Student: The target is a bacterial PTS EIIB type-4 domain-containing protein.

Target sequence: MPLVLARIDCRLIHGQVVETWVPHTAADSLIVANDDLAGNTFLRSVMELAVPPAVRVRFCRLDEAIRVLAEADRNGERSILLVASAADAVNLRKAGAAFDLLNIGNLHFSEGKVEISPSVFFAPEDFEALGWFRSHGVSVLVQGTPFEAGTSFDAERE

Starting minibinder: MTPFEKKKKGLREGFDPYLADVQRQIDNTPVGSPLHKKLVREFNFGTWTAKDFLRELEEKHRRQ

Predicted complex (target, then binder):
């Protein structure tokens, strides 16, 4: 199965993802690709408790993510891919992650960032990543929940 | 103690010693080192996660 959602969310697993995106996409699998979290037994355990039992959760390093995605695909799983940054999403797309639509749901505020939505703030490198995605056949949708309109940045025509 | 207050206490009892241990590791690691930077990132993410879980618990209670 192809990914049902590829999402950038600096909080990774939290109630908004579990309560809205999981049911909206009919996902039965969450794949969290994040080096820091993959090595953190305590925080992984806490995040696993937030996920319904019917949804499989995997935490992996970025360099493991393509193998984990391939396993989920072979199993017929309906997977949501979560990454914490645009740079990580670019790295996975370059490494072969199969997504043509990228959701950006949370990128935290810090001084100097540009507000794109109430929950999404771009640094200069996020604008560069947006350009890269659009020029490589990936449309980008800035949208926190499936029930809001969102802001769309369509892939560039070849 | 209400069931809500017990759940809140349980979350704090898990996160507080975890974050204290990360802070202790930060305190024992040279400032500017790659390990120090990683521990600070871990502490910040752990703090945010604790706040999110507490906020979500409070929101669920309010909806009851």
């Amino acid at each position: 199965m192809p990914l049902v959602l590829a999402r950038i969310d600096c909080r990774l697993i939290h109630g908004q993802v579990v309560e809205t995106w999981v049911p909206h996409t009919a996902a039965d699998s969450l794949i969290v690709a994040n080096d820091d979290l993959a090595g953190n037994t305590f925080l992984r355990s806490v995040m696993e408790l937030a996920v319904p039992p019917a949804v499989r959760v995997r935490f992996c390093r970025l360099d493991e993510a393509i193998r984990v995605l391939a396993e989920a695909d072979r199993n017929g799983e309906r997977s949501i891919l979560l990454v914490a940054s645009a740079a990580d999403a670019v790295n996975l797309r370059k490494a072969g992650a199969a997504f043509d639509l990228l959701n950006i749901g949370n990128l935290h505020f810090s001084e100097g960032k540009v507000e794109i939505s109430p929950s999404v703030f771009f640094a200069p490198e996020d604008f560069e990543a947006l350009g890269w995605f659009r020029s490589h056949g990936v449309s980008v949708l800035v949208q926190g929940t499936p029930f809001e309109a969102g802001t769309s940045f369509d892939a560039e025509r070849e | 103690m209400t069931p809500f207050e017990k759940k809140k206490k349980g979350l704090r009892e898990g996160f507080d010693p975890y974050l204290a241990d990360v802070q202790r590791q930060i305190d024992n690691t040279p400032v500017g080192s790659p390990l120090h930077k990683k521990l600070v990132r871990e502490f910040n993410f752990g703090t945010w996660t604790a706040k999110d879980f507490l906020r979500e618990l409070e929101e669920k209670h309010r909806r009851q």

Tutor: All structures and binding outcomes here are computed predictions, not measurements.

Student: The first round is Y18→Q + D52→P + R63→I. Binder Y18 hydrogen-bonds to target N40 and rests on F42 and L43, D52 forms a salt bridge with target R11, and R63 grazes target E19. Is the predicted effect enhancing, neutral or detrimental?

Tutor: Strongly detrimental, so the starting design remains the incumbent, our best so far. No reliable bound arrangement emerges. Proline may disrupt helix 2, and glutamine lacks tyrosine's ring, but their effects cannot be separated.

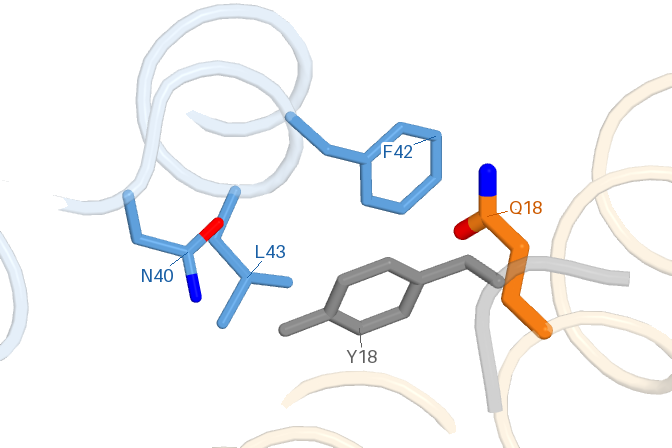
Y18→Q is overlaid on the earlier pose near target N40, F42 and L43, with the old side chain gray, the new orange and target residues blue. Throughout, dashed lines are the polar contacts of just the one model drawn; the discussion ignores those that don't recur across predictions.

Student: In binder helix 2, R41 pairs with target D36, and E56 hydrogen-bonds to the backbone of target G15. By your best estimate, does R41→I + E56→F strengthen, weaken or preserve binding?

Tutor: It weakens it greatly, by this estimate, and the binder cannot be placed with confidence. Neither new side chain can make those polar bonds, and a bulky ring may fit poorly near target G15.

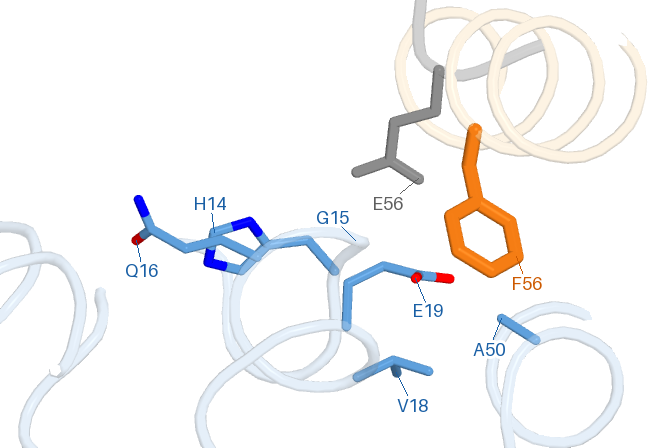
E56→F is shown near target G15, E19 and A50.

Student: What consequence does R41→N + W48→T have? R41 bridges to target D36, while W48, also in helix 2, has no lasting target contact.

Tutor: Essentially none for predicted binding, so the incumbent stays. N41 loses the bridge, and T48 just brushes target R11. That bridge appears dispensable, at least in this combination.

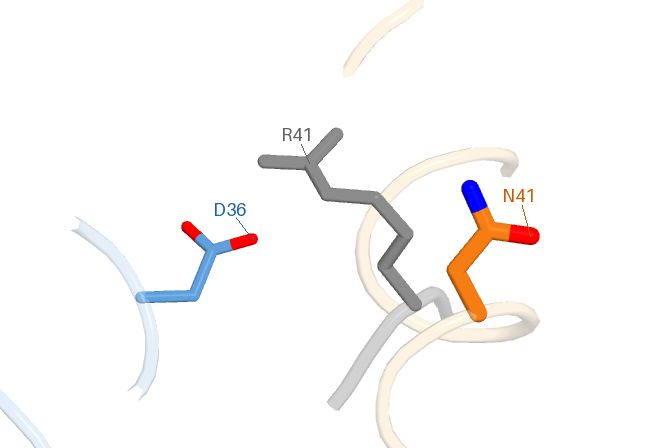
R41→N is shown beside target D36.

Student: How does P17→A + F45→M + E56→L look? P17 in helix 1 has no steady partner, F45 in helix 2 lies against target L12, L43 and M47, and E56 bonds to target G15.

Tutor: Unremarkable, with modelled binding about unchanged and nothing carried forward. A17 stays unengaged, M45 keeps the same partners, and L56 leans on target E19 and A50. New packing elsewhere may offset the lost salt bridges to target R11 and E19.

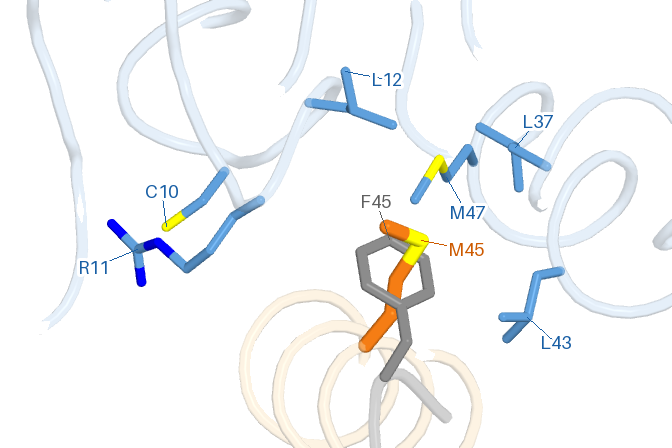
F45→M is shown among target L12, L43 and M47.

Student: Explain briefly how R41→K + F53→D + R55→K changes binding. R41 pairs with target D36, F53 in helix 2 covers target V46, M47 and A50, and R55 sits near the target's like-charged R11.

Tutor: It severely erodes predicted binding, leaving no dependable pose. Both lysines preserve charge, so the likeliest cause is F53→D, which would put a carboxylate against a nonpolar surface.

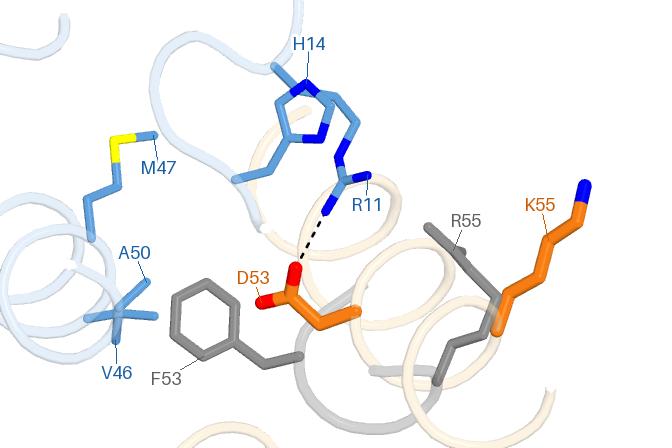
F53→D + R55→K is shown with target R11, V46, M47 and A50.

Student: What is the net effect of giving the incumbent R41→N + R55→E + E56→Y? The old residues respectively bridge to target D36, lie near target R11 and bond to target G15.

Tutor: A net loss in computed binding. N41 and E55 find no steady partners. Y56 lies against target G15, E19 and A50 and hydrogen-bonds to E19, while binder K60 loses its bridge to E19. As with phenylalanine, a ring may suit this polar spot poorly despite adding contacts, though it is not tested alone.

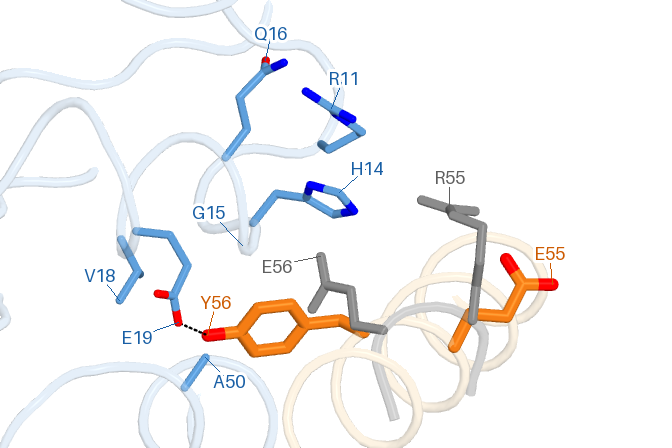
E56→Y + R55→E is shown near target R11, G15, E19 and A50.

Student: How would you classify W48→R + E56→D + E59→R: enhancing, neutral or detrimental? Of these helix 2 residues, only E56 has a steady contact, with target G15.

Tutor: Enhancing, in the prediction, and all three enter the incumbent. R48 grazes target R11, D56 keeps the backbone bond, and R59 forms a salt bridge with target E19. Swapping a negative charge for a positive one near E19 plausibly helps, but no single substitution can take the credit.

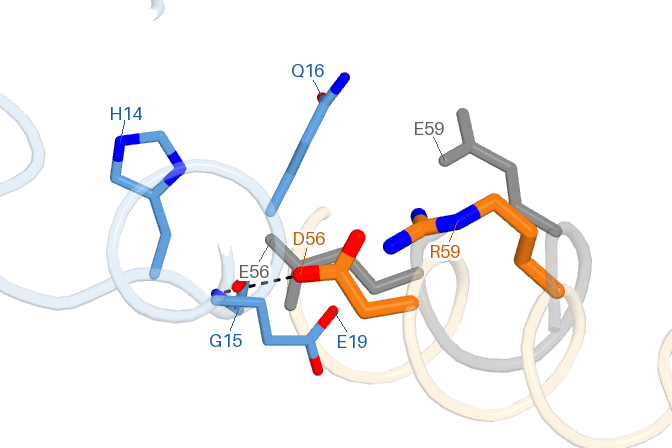
E56→D + E59→R is shown beside target G15 and E19.

Student: Would you estimate that F15→L + F45→M strengthens, weakens or preserves binding? F15 in helix 1 contacts target F42, L43 and V46, and F45 now meets target R11, L12, L43 and M47.

Tutor: It weakens it sharply, by this estimate. L15 reaches only target F42, M45 meets target L37 and L43, and binder F53 slips off target M47 and A50. Methionine was tolerated in an earlier combination, so the trouble may be F15→L or the removal of both rings together.

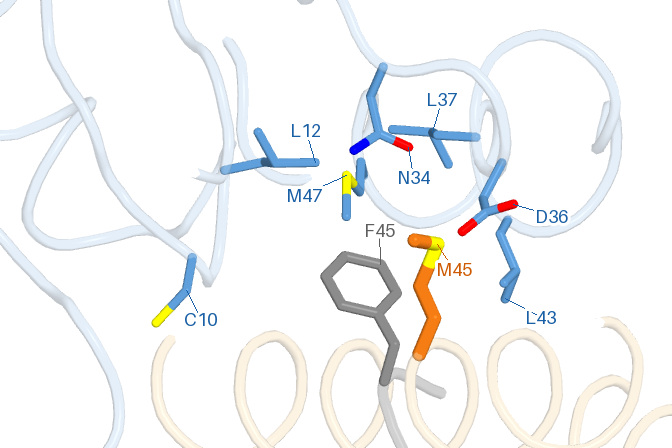
F45→M is shown with target L12, L37, L43 and M47.

Student: What consequence does F45→D alone have, replacing that ring against target R11, L12, L43 and M47?

Tutor: Predicted binding becomes far weaker, with no trustworthy placement. Even with target R11 nearby, this patch is mostly hydrophobic and probably cannot repay the cost of stripping water from aspartate.

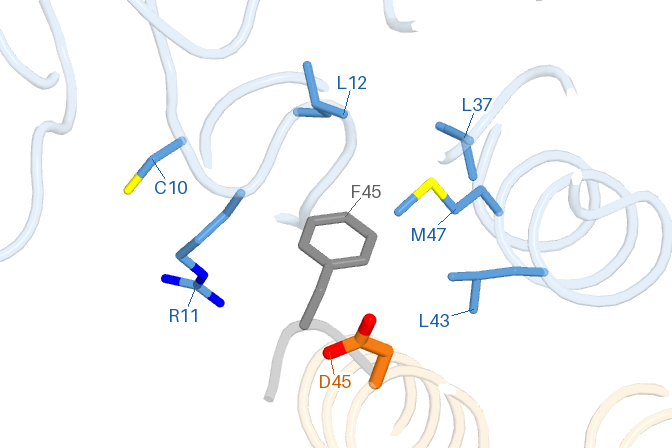
F45→D is shown among target R11, L12, L43 and M47.

Student: How does A50→K look? The binder's A50, in helix 2, makes no consistent target contact.

Tutor: Promising: modelled binding improves, and K50 joins the incumbent. Lysine makes no consistent contact either, so the contacts do not explain the gain.

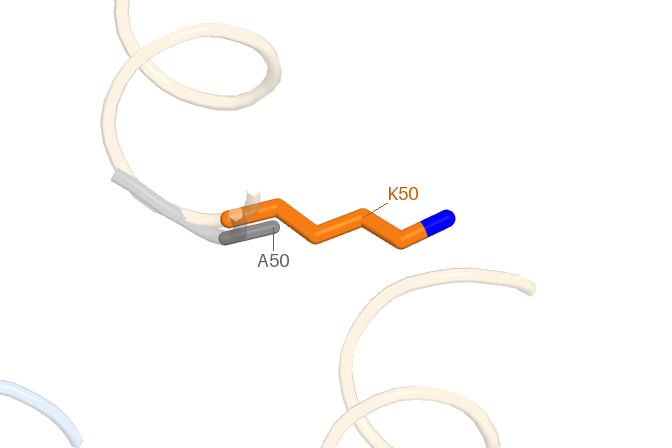
Binder A50→K is shown, with no target residue close enough to draw.

Student: How does G46→A + T49→F change binding? Both helix 2 residues lightly touch target L43, and T49 also skims target M47.

Tutor: It erodes predicted binding. A46 settles against target L43, and F49 against target V46 and M47. However, binder F15 loses target L43, F53 loses target M47, and D52 loses its bridge to target R11. The added bulk may displace existing contacts.

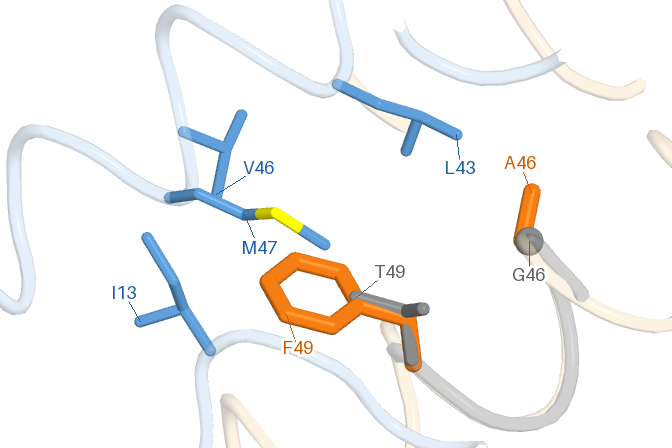
G46→A + T49→F is shown near target L43, V46 and M47.

Student: What is the net effect of V31→P + T49→F? V31, in the binder's loop, has no steady partner, and T49 skims target L43 and M47.

Tutor: A net loss in expected binding. P31 stays unengaged, while F49 covers target L43, V46 and M47. Binder F15 and F53 again lose target L43 and M47, respectively. The repetition suggests that a ring at position 49 crowds its neighbors, although neither round isolates it.

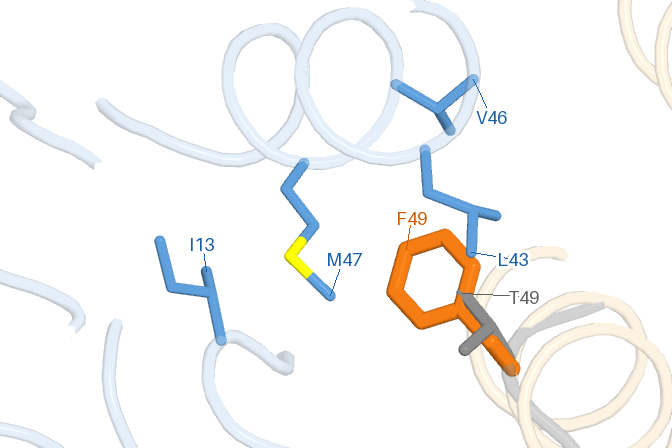
T49→F is shown with target I13, L43, V46 and M47.

Student: Is G14→A + P17→D enhancing, neutral or detrimental? In helix 1, G14 just reaches target F42, and P17 has no lasting contact.

Tutor: Enhancing, as modelled, and both are carried forward. A14 now rests on target F42, D17 has no steady partner, and binder F15 loses target L43. The added methyl group may improve the fit, and replacing glycine and proline may steady the helix. Either substitution could be responsible.

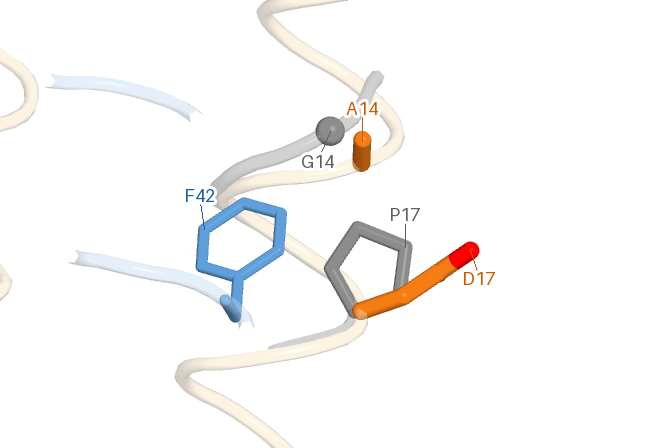
G14→A + P17→D is shown with target F42.

Student: What is your estimate for D56→E + R59→E: does it strengthen, weaken or preserve binding? D56 bonds to the backbone of target G15, and R59 pairs with target E19.

Tutor: It roughly preserves it, by this estimate, so the incumbent stands. E56 keeps the backbone bond and adds a bridge to target R11, while E59 loses the bridge to target E19. One may compensate for the other.

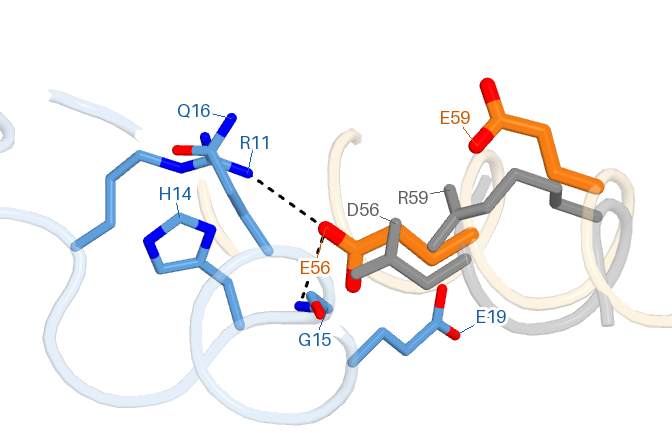
D56→E + R59→E is shown near target R11, G15 and E19.

Student: What consequence does F45→N + K60→L + R63→I have? F45 currently contacts target R11, L43 and M47. Near the end of helix 2, K60 brushes target E19 and A50, and R63 bridges to target E19.

Tutor: Computed binding becomes much weaker. L60 rests on target A50, but N45 and I63 hold no steady contacts, and binder R48 loses the hydrogen bond and packing it has with target H108 in the incumbent. As with aspartate, a small polar residue at 45 probably leaves the hydrophobic patch uncovered, though the other substitutions may contribute.

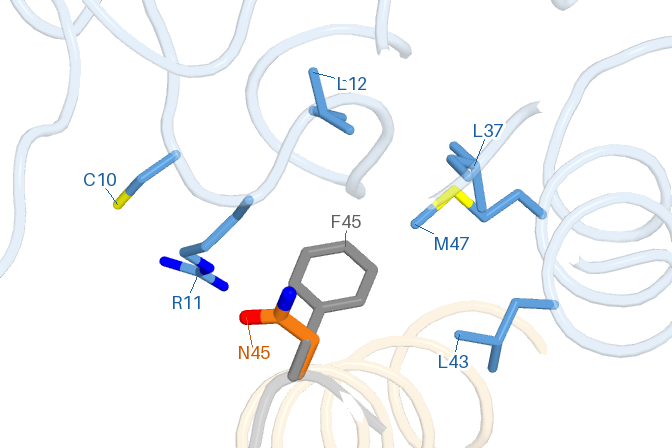
F45→N is shown among target R11, L12, L43 and M47.

Student: How does R41→K look by itself, given the arginine's salt bridge with target D36?

Tutor: Unremarkable, with predicted binding about the same, so R41 stays. Lysine keeps the bridge, although binder F45 loses touch with target R11. Together with the earlier neutral result involving asparagine, this suggests a tolerant position.

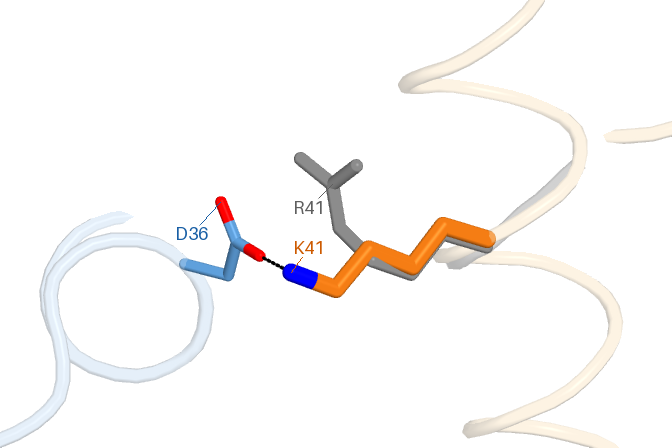
R41→K is shown beside target D36.

Student: Which design comes out best overall?

Tutor: The incumbent carrying G14→A + P17→D + W48→R + A50→K + E56→D + E59→R. Its predicted binding is far better than the starting design's, and its interface is modelled with confidence.

Final sequence: MTPFEKKKKGLREAFDDYLADVQRQIDNTPVGSPLHKKLVREFNFGTRTKKDFLRDLERKHRRQ

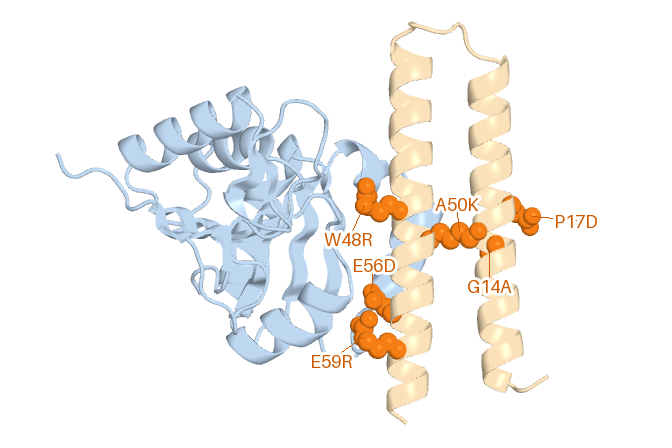
The final complex shows the target in pale blue and the binder in pale orange, with side chains that differ from the start as orange spheres.

Student: What does this target want from a binder?

Tutor: The predictions favor large hydrophobic side chains against the target's helical surface from F42 to A50. Binder F15, Y18, F45 and F53 supply them, with the smaller A14 and T49 fitting alongside. The evidence is cleanest at position 45, where aspartate alone is very damaging, while methionine is tolerated in one combination but not another.

Around that core, the favored design offers polar partners: Y18 and E42 for target N40, R48 for target H108, acidic D52 for target R11, D56 for the backbone of target G15, and basic R59 and R63 for target E19. Individual salt bridges, including that from R41 to target D36, seem more negotiable than the core. Binder K50 helps without any steady contact.

The predictions argue against charged or small polar residues at binder positions 45 and 53, and against removing the rings at 15 and 45 together. More tentatively, since these substitutions only come in combinations, they disfavor aromatic bulk at 49 or 56 and proline within helix 2.